How does an antibody grip a patch of protein that sets one strongly charged arginine among tryptophans, histidines, a phenylalanine and stretches of exposed backbone? The charge calls for acidic partners, the rings call for flat or greasy cover, and the backbone calls for hydrogen bonds, all within one small site. The patch belongs to the ferredoxin subunit of a non-heme iron oxygenase from an Acidobacteriota bacterium, and the binder is an antibody Fv made of two chains, VH and VL. Every structure and every binding outcome here is computed; none has been measured.

Target sequence: MGRLIKVANKSDLESGNGLCIEVDGRAIAVFNVNGEYFALDNTCIHRGGPLGEGFVDTVNCTVQCPWHGWIYSLQTGEATFNPGSKVEKFAVLVEGEDIKVEFD

Starting design, VH then VL: VH: QVQLQESGAEVMKPGASVKISCKATGYTFTSYTIEWMKQRPGGGLEYIGEIVLFLGKGYYNEKFKGKATFTADTSSNTAYMQLSSLTSEDSAVYYCARDDPPIEYWGQGTTLTVSS VL: DIELTQSPATLSVTPGDSVSLSCRASQSVGKRLHWYQQKSHEPPRLLIKYASESLSGIPSRFSGSGSGTDFTLSINSVETEDFGMYFCGQTQGKTVTFGGGTKLEIK

Predicted starting complex, target first:
């Protein structure tokens, strides 16, 4: 089992929002979609845009990069139109008020 | 085979507009972004911007806003760049390219000459 | 915009020589630095992506190294077909930028 790192409190992350946290020199984006939490590499495949600052679609469970509009599934990390293009997805664990991300 | 075929060389008068085409074959056109670059004689490459085909939306280098306009026709797998209000400074070779990423497959280039 | 400075501007060599070309970024681009070759009257050809990743169809004598702001393209034992222009390009920012190029020419 990998290492769990606290990245936020539940109160810091409302539904429909994302945030960016640096963990071990990596930028990680964490999202809340109607009480379910997701974590992706923050770095858009296209030009490195910050996914944690992107537009979250709570219906389709996606995030759109704020730079050039690339759209990623929060469930898989895959680009919705380019399935061969994906960002790394991380497991999220909620313990009490703590949102934690699992790293290997 | 991924191929990008640009339209032929153009000779234009100052003040005119020109539309350069970039026909894509060998892949699913709407799955990739098409980039546009300018190269003046003896000069380096300059990024004009891109069209994100699955959105149908252009994104522009600030230096080229108002100069360049990107469109596409998905039925013919063709991207277009229109350059307006031409001046001698627009004389260059223009490339379209597919962003994989990174930018990997290039058209052959379209030479534009703007002279009075 | 992130500026890329290439050096030297011109490199004159004899076939069989090994050479290194430099690209320096005005701010960190991580590994998002790519190398292109351009021969006269041809479009650029991608040689190395993401600083050091090789591509199918590119001779193994081409290799890249570096991260952050300092990058090197190495050509081990230059062949006559290698003469031409070499550009670095970065894809870290919203706007792609390219270096001014290094001309590799026969001595």
């Amino acid at each position: 089992m990998g290492r769990l790192i606290k990245v936020a409190n539940k109160s810091d992350l409302e539904s429909g929002n994302g945030l960016c946290i640096e963990v071990d020199g990596r930028a990680i984006a964490v999202f809340n979609v109607n009480g379910e939490y997701f974590a992706l590499d923050n770095t858009c495949i296209h030009r490195g845009g910050p996914l944690g600052e992107g537009f979250v679609d709570t219906v389709n469970c996606t995030v759109q990069c704020p730079w050039h509009g690339w759209i990623y599934s929060l469930q898989t990390g895959e680009a919705t139109f380019n399935p061969g293009s994906k960002v790394e997805k991380f497991a999220v664990l909620v313990e009490g008020e703590d949102i934690k991300v699992e790293f290997d | 085979q991924v191929q990008l075929q640009e339209s032929g060389a153009e000779v234009m008068k100052p003040g005119a507009s020109v539309k350069i085409s970039c026909k894509a074959t060998g892949y699913t056109f709407t799955s990739y972004t098409i980039e546009w670059m300018k190269q003046r004689p003896g000069g380096g490459l300059e990024y004009i911007g891109e069209i994100v085909l699955f959105l149908g939306k252009g994104y522009y280098n600030e230096k080229f806003k108002g100069k360049a306009t990107f469109t596409a026709d998905t039925s013919s797998n063709t991207a277009y760049m229109q350059l307006s209000s031409l001046t001698s400074e627009d004389s260059a070779v223009y490339y379209c390219a597919r962003d994989d990423p990174p930018i990997e497959y290039w058209g052959q280039g379209t030479t534009l000459t703007v002279s009075s | 915009d992130i500026e890329l400075t290439q050096s030297p501007a011109t490199l004159s060599v004899t076939p069989g020589d090994s050479v290194s070309l430099s690209c320096r970024a005005s701010q960190s681009v991580g590994k998002r630095l790519h190398w292109y070759q351009q021969k006269s009257h041809e479009p650029p050809r991608l040689l190395i992506k993401y600083a050091s990743e090789s591509l199918s169809g590119i001779p193994s004598r081409f290799s890249g190294s570096g991260s952050g702001t300092d990058f090197t393209l190495s050509i081990n034992s230059v062949e006559t077909e290698d003469f031409g222009m070499y550009f670095c390009g970065q894809t870290q920012g919203k706007t792609v930028t390219f270096g001014g190029g290094t001309k590799l020419e026969i001595k």

Residues are numbered sequentially along each chain. Each round tries one or more substitutions on the running best, which changes only when a variant is predicted to bind better.

Round 1 takes the starting design and changes VL threonine 91 to isoleucine. Thr91 sits in CDR-L3 and packs against the target's Arg47. What is the expected affinity change?

Prediction: A large decrease, so the starting design remains the running best. The model cannot place Ile91 reliably, so no contact can be credited to it. A plausible reason is that a bulkier, purely greasy side chain suits the space beside a charged arginine poorly.

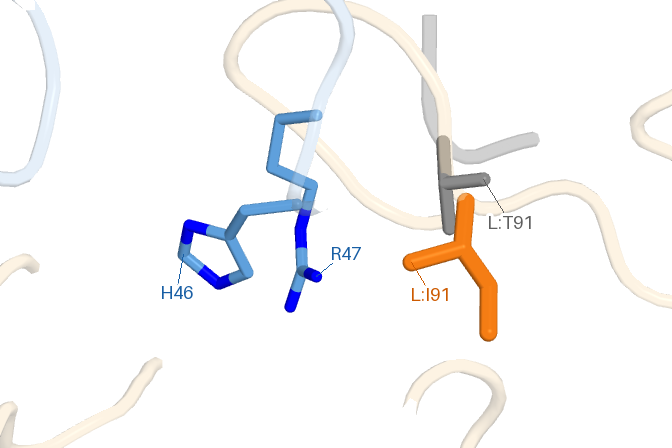
VL threonine 91 to isoleucine, with the old side chain in gray, the new one in orange and target residues His46 and Arg47 in blue. The close-ups each come from a single predicted structure, whose polar contacts are dashed; the text counts only contacts that most of the models share.

Round 2 changes VL glutamine 92 to leucine. Gln92, also in CDR-L3, only grazes the target's Arg47, Gly48 and Trp67. Is this substitution likely to be harmful to binding?

Prediction: No, likely beneficial, and the variant becomes the running best. Leu92 still makes only light contact, with Arg47 and Gly48. Next to it, VL Gly93 gains a backbone-to-backbone hydrogen bond with Arg47, while VH Asp99 loses its salt bridge to that same arginine. The new backbone bond may help, but the contacts do not settle the matter.

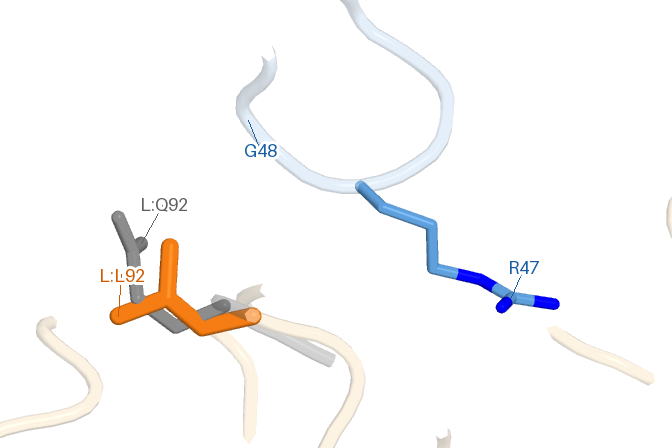
VL glutamine 92 to leucine, shown with target residues Arg47 and Gly48.

Round 3 returns to VL position 91, this time threonine to serine. Thr91 still packs against the target's Arg47. Is the variant a weaker or stronger partner for the target?

Prediction: Apparently neither, and the running best stays. Ser91 lightly touches His46 and Arg47. Elsewhere, VH Thr33 gains a hydrogen bond to Trp70 and VH Tyr59 one to the backbone of His68, while VH Tyr32 and Asp100 lose contacts with Asn82. Serine is smaller but keeps the hydroxyl, which probably explains why it is tolerated.

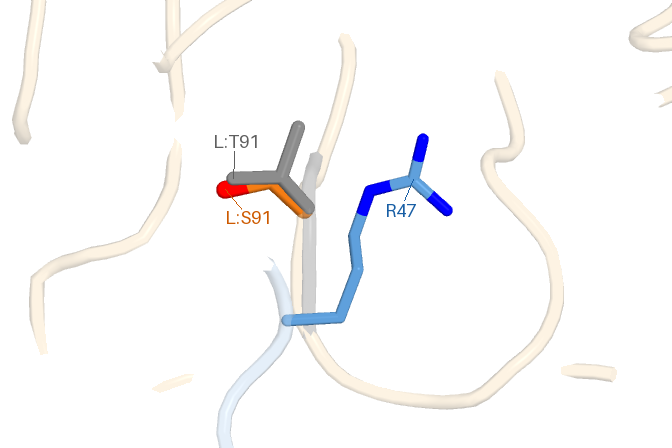
VL threonine 91 to serine, shown with target residue Arg47.

Round 4 makes three substitutions: VH tyrosine 32 to threonine, VH valine 52 to arginine and VL tyrosine 50 to proline. Tyr32 (CDR-H1) packs on the target's Asn82 and Pro83, Val52 (CDR-H2) packs on Phe81, and Tyr50 (CDR-L2) grazes Ile45. What is the expected affinity change?

Prediction: A large decrease; the running best stays. Thr32 now only brushes Trp70, Arg52 packs on His68 and hydrogen-bonds to its backbone, and Pro50 holds no steady contact. The backbone hydrogen bonds from VH Ser31 and Asp100 to Asn82 also vanish. Threonine is probably too small to replace tyrosine's cover, though the three changes cannot be separated.

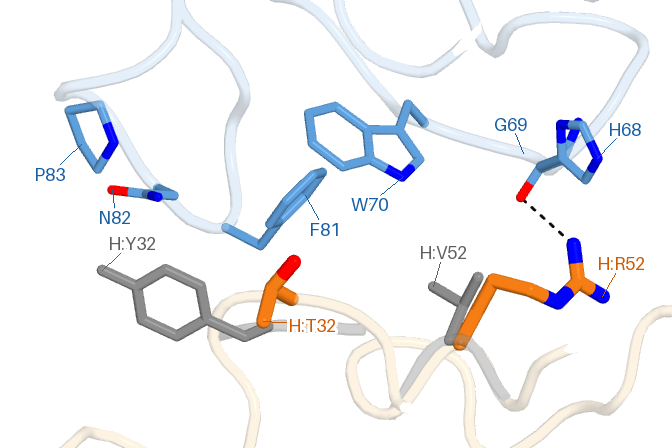
VH tyrosine 32 to threonine and valine 52 to arginine, shown with target residues His68, Gly69, Trp70, Phe81, Asn82 and Pro83.

Round 5 changes three VH residues: serine 31 to asparagine, phenylalanine 54 to tyrosine and leucine 55 to isoleucine. Ser31 (CDR-H1) shares a backbone-to-backbone hydrogen bond with the target's Asn82 and packs on Pro83. In CDR-H2, Phe54 packs on Thr80 and Phe81, and Leu55 on Gly69. Is the set likely to be harmful to binding?

Prediction: No, likely beneficial, and the triple variant becomes the running best. All three new residues keep the contacts of the old ones, so the contacts do not explain the gain, and no single substitution can claim it.

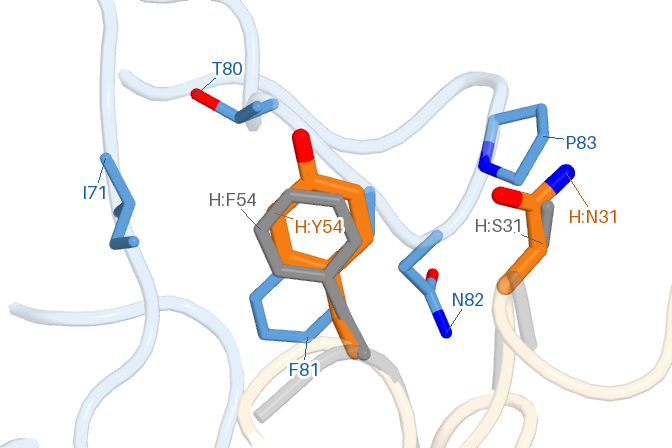
VH serine 31 to asparagine and phenylalanine 54 to tyrosine, shown with target residues Ile71, Thr80, Phe81, Asn82 and Pro83.

Round 6 combines VH tyrosine 59 to aspartate, VL threonine 91 to glutamine and VL threonine 95 to serine. Tyr59 (CDR-H2) packs on the target's Trp67 and His68, and its side chain hydrogen-bonds to the His68 backbone. Thr91 packs on Arg47, which Thr95 merely grazes. Is the variant a weaker or stronger partner?

Prediction: Weaker, it appears, and by a wide margin; the running best stays. Asp59 keeps contact with His68 but not Trp67, Gln91 touches His46 and Arg47 lightly, and Ser95 reaches nothing steadily. VL Arg32 also loses its packing on Arg47. Aspartate has no ring to lay against a tryptophan, a likely part of the loss, but the changes came together.

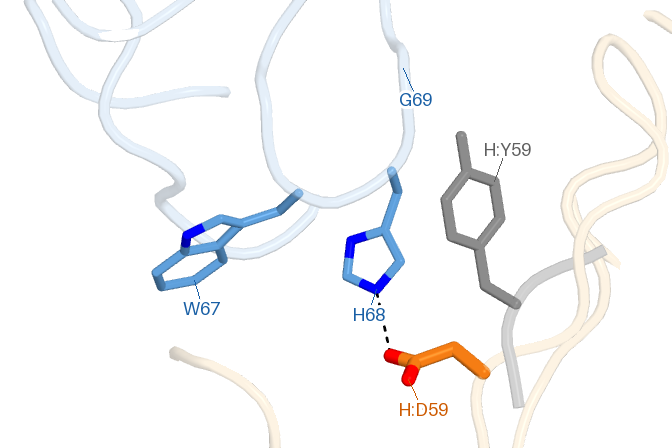
VH tyrosine 59 to aspartate, shown with target residues Trp67, His68 and Gly69.

Round 7 changes three VH residues: tyrosine 32 to leucine, tyrosine 54 to phenylalanine and proline 101 to tyrosine. Tyr32 packs on the target's Asn82 and Pro83, Tyr54 on Thr80 and Phe81, and Pro101 (CDR-H3) on Ile45 and Trp70. What is the expected affinity change?

Prediction: A large decrease, leaving the running best in place. Tyr101 actually gains contacts, packing on Ile45, Trp70 and Ser85 and hydrogen-bonding to Asn82 and Ser85. But Leu32 only skims Asn82, Phe54 keeps only Phe81, and VH Asn31 and Asp100 lose their backbone bonds to Asn82. The larger residue at 101 may disturb its neighbors, though the combination hides the cause.

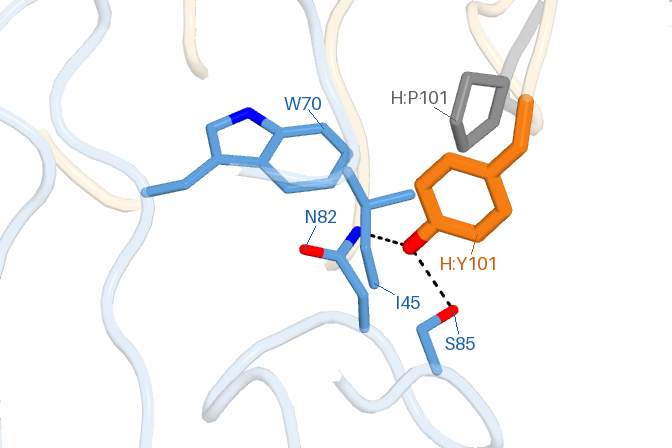
VH proline 101 to tyrosine, shown with target residues Ile45, Trp70, Asn82 and Ser85.

Round 8 changes VH tyrosine 54 to leucine alone. Tyr54 packs on the target's Thr80 and Phe81. Is this likely to be harmful to binding?

Prediction: Yes, likely harmful; the running best is unchanged. Leu54 still packs on Phe81 but no longer on Thr80, and VH Ile55 loses Gly69. VH Asp99 regains its salt bridge with Arg47, without rescuing the variant. Leucine offers neither an aromatic ring nor a hydroxyl, which probably matters here.

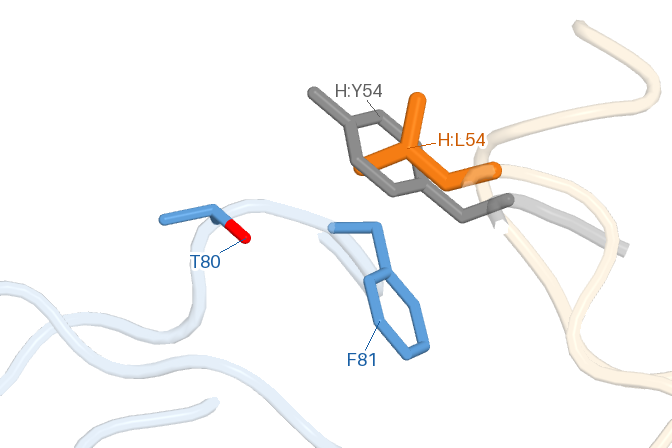
VH tyrosine 54 to leucine, shown with target residues Thr80 and Phe81.

Round 9 changes VL arginine 32 to serine. Arg32, in CDR-L1, uses its side chain to hydrogen-bond to the backbone of the target's Cys44, Ile45 and His46, and it packs on Arg47. Is the variant a weaker or stronger partner?

Prediction: Weaker, it appears, so the running best stays. Ser32 makes no steady contact, and VH Pro101 loses its packing on Ile45. Serine is probably too short to reach the backbone that arginine holds.

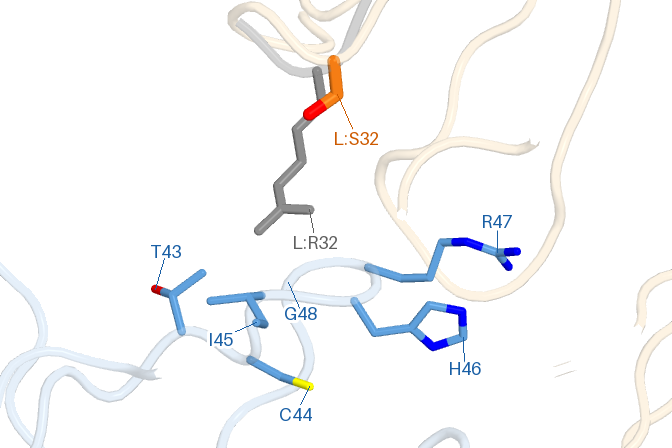
VL arginine 32 to serine, shown with target residues Thr43, Cys44, Ile45, His46, Arg47 and Gly48.

Round 10 changes VH tyrosine 59 to arginine. Tyr59 packs on the target's Trp67 and His68 and hydrogen-bonds to the His68 backbone. What is the expected affinity change?

Prediction: A decrease; the running best holds. Arg59 packs on His68 and hydrogen-bonds to the backbone of Trp67, but no longer packs on Trp67 itself. The likely cost is the aromatic ring, which a hydrogen bond does not seem to repay.

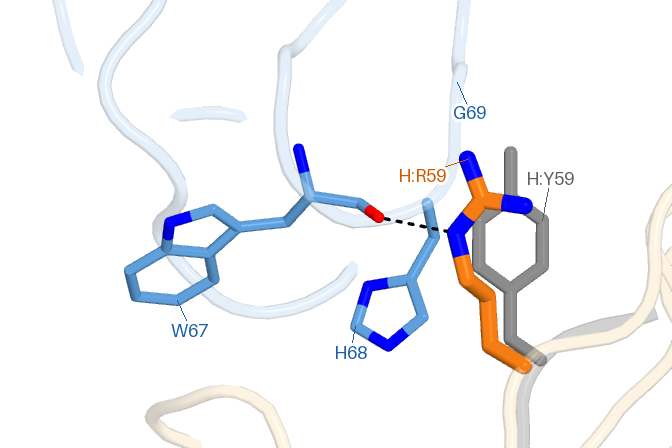
VH tyrosine 59 to arginine, shown with target residues Trp67, His68 and Gly69.

Round 11 combines VH tyrosine 32 to leucine, VH isoleucine 55 to valine and VL glycine 93 to histidine. Tyr32 packs on the target's Asn82 and Pro83, Ile55 packs on Gly69, and Gly93 shares a backbone-to-backbone hydrogen bond with Arg47. Is the set likely to be harmful to binding?

Prediction: Yes, likely very harmful, and the running best stays. Leu32 packs on Asn82 only, Val55 just brushes Ile71, and His93 touches Arg47 and Trp67 lightly without the backbone bond. VH Asn31 also loses its backbone bond to Asn82. Histidine's bulk may crowd a spot that suits glycine, but the shares of blame are unknown.

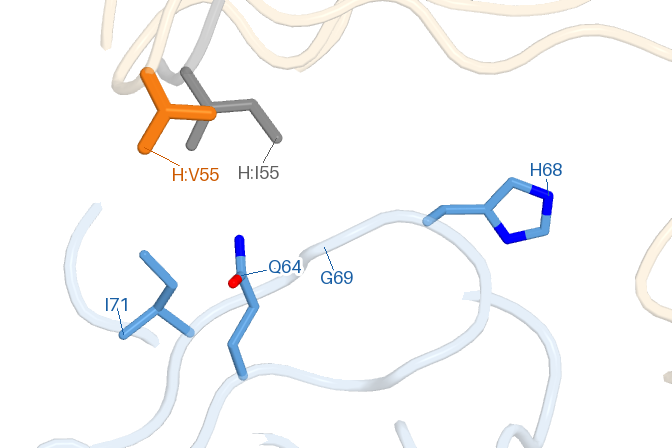
VH isoleucine 55 to valine, shown with target residues Gln64, His68, Gly69 and Ile71.

Round 12 changes VH tyrosine 32 to histidine by itself. Tyr32 packs on the target's Asn82 and Pro83. Is the variant a weaker or stronger partner?

Prediction: Weaker, it appears; the running best stays. His32 gains a hydrogen bond to Asn82 but gives up the packing on both residues, and the returning salt bridge from VH Asp99 to Arg47 does not compensate. Histidine's smaller ring probably covers too little.

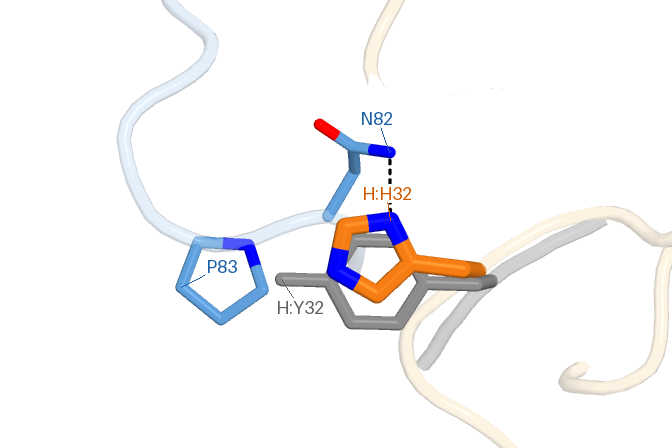
VH tyrosine 32 to histidine, shown with target residues Asn82 and Pro83.

Round 13 changes VH glutamate 50 to threonine. Glu50, in CDR-H2, hydrogen-bonds to the target's His46, forms a salt bridge with Arg47 and packs on His68. What is the expected affinity change?

Prediction: None to speak of, so the running best stays. Thr50 touches the same three residues only lightly, and VH Ile55 loses Gly69. Yet VH Asp99 now forms a salt bridge with Arg47, and VH Thr33 packs on Trp70. Another acid taking over the arginine's charge may explain the tolerance.

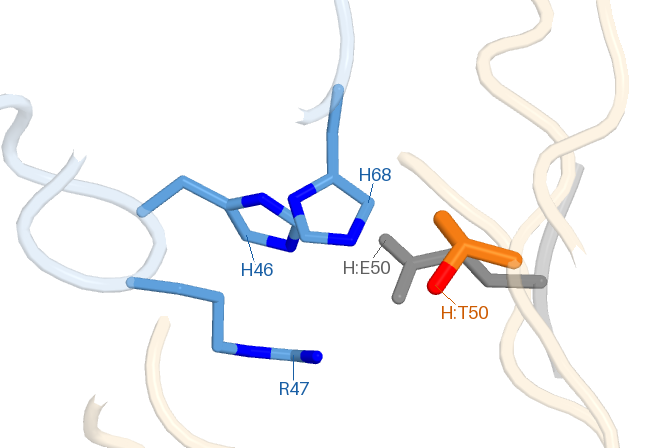
VH glutamate 50 to threonine, shown with target residues His46, Arg47 and His68.

Round 14 changes VL tyrosine 50 to asparagine. Tyr50 does no more than graze the target's Ile45. Is this likely to be harmful to binding?

Prediction: No, likely neutral; the running best is kept. Asn50 has no steady contact, and VH Pro101 loses its packing on Ile45. The tyrosine was probably contributing little to begin with.

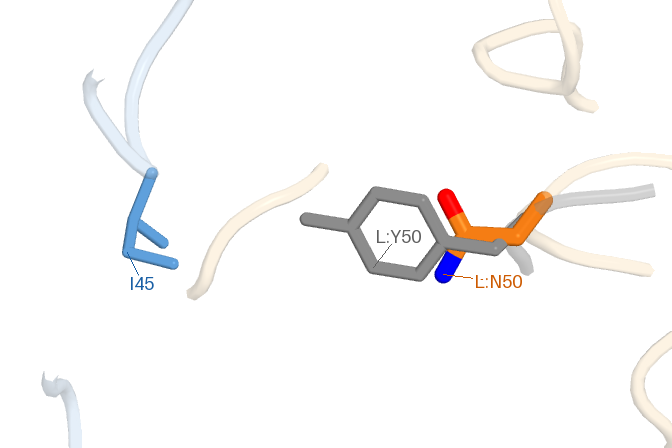
VL tyrosine 50 to asparagine, shown with target residue Ile45.

Round 15 changes VH threonine 33 to aspartate. Thr33, in CDR-H1, lightly touches the target's Trp70. Is the variant a weaker or stronger partner?

Prediction: Stronger, it appears, and it becomes the running best. Asp33 both packs on Trp70 and hydrogen-bonds to it, while VH Pro101 loses Ile45. The likely gain is a polar group that gives the tryptophan a hydrogen-bonding partner.

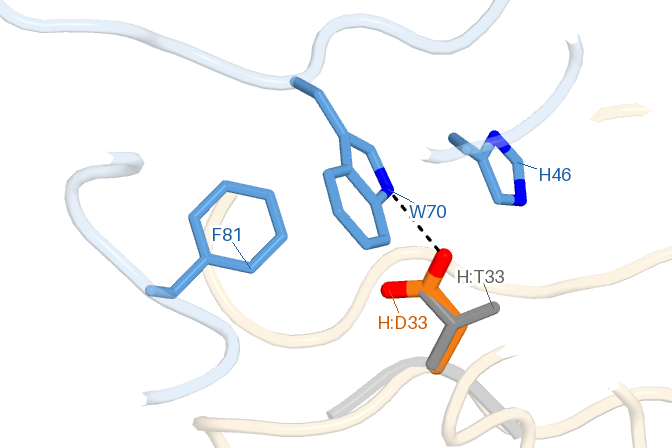
VH threonine 33 to aspartate, shown with target residues His46, Trp70 and Phe81.

Round 16 changes VH proline 101 to aspartate. Pro101 packs on the target's Trp70. What is the expected affinity change?

Prediction: A large decrease, and the running best stands. Asp101 only skims Ile45. VH Asp33 stops packing on Trp70, and VH Tyr32 and Asp100 lose their contacts with Asn82, even as VH Asp99 regains its salt bridge to Arg47. A charged side chain is probably a poor stand-in for greasy proline against a tryptophan.

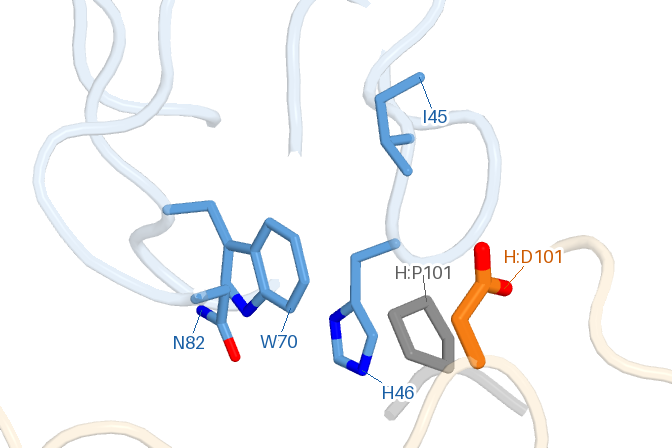
VH proline 101 to aspartate, shown with target residues Ile45, His46, Trp70 and Asn82.

Which design comes out on top? It is the one from round 15, carrying VL leucine 92 and VH asparagine 31, aspartate 33, tyrosine 54 and isoleucine 55. It is predicted to bind far better than the starting design.

Final design, VH then VL: VH: QVQLQESGAEVMKPGASVKISCKATGYTFTNYDIEWMKQRPGGGLEYIGEIVLYIGKGYYNEKFKGKATFTADTSSNTAYMQLSSLTSEDSAVYYCARDDPPIEYWGQGTTLTVSS VL: DIELTQSPATLSVTPGDSVSLSCRASQSVGKRLHWYQQKSHEPPRLLIKYASESLSGIPSRFSGSGSGTDFTLSINSVETEDFGMYFCGQTLGKTVTFGGGTKLEIK

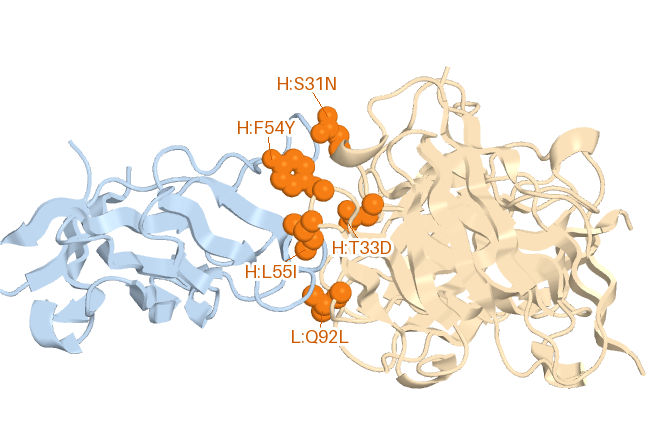
The whole final complex, with the target in pale blue, the binder in pale orange and the side chains that differ from the start as orange spheres.

What, then, does this target want from a binder? The predictions favor aromatic cover from VH: Tyr32 over Asn82 and Pro83, Tyr54 over Phe81, and Tyr59 over His68. Single substitutions of each are predicted to weaken binding. Tyrosine against phenylalanine at 54 stays unresolved, because both swaps came in groups.

Around Trp70, they favor Asp33 for its hydrogen bond and compact, greasy Pro101 for packing. An acid helps at 33 and hurts badly at 101, so position matters as much as chemistry.

On the VL side, they favor a long, hydrogen-bonding arginine at 32 to hold the Cys44 to His46 backbone, a small hydroxyl residue at 91, and leucine at 92. Gly93 looks worth keeping for its backbone bond to Arg47, though it was replaced only within a group.

Arg47 wants acidic neighbors, and VH Glu35, never varied, supplies one. Still, VH Glu50 appears replaceable, and regaining the Asp99 salt bridge never accompanies a predicted improvement. VL position 50 tolerates asparagine.

What is best avoided? Isoleucine at VL 91, aspartate at VH 101, and trading a tyrosine's ring for a lone hydrogen bond at VH 32 or 59. Several of the worst variants also lose backbone bonds to Asn82, so the predictions favor leaving those undisturbed.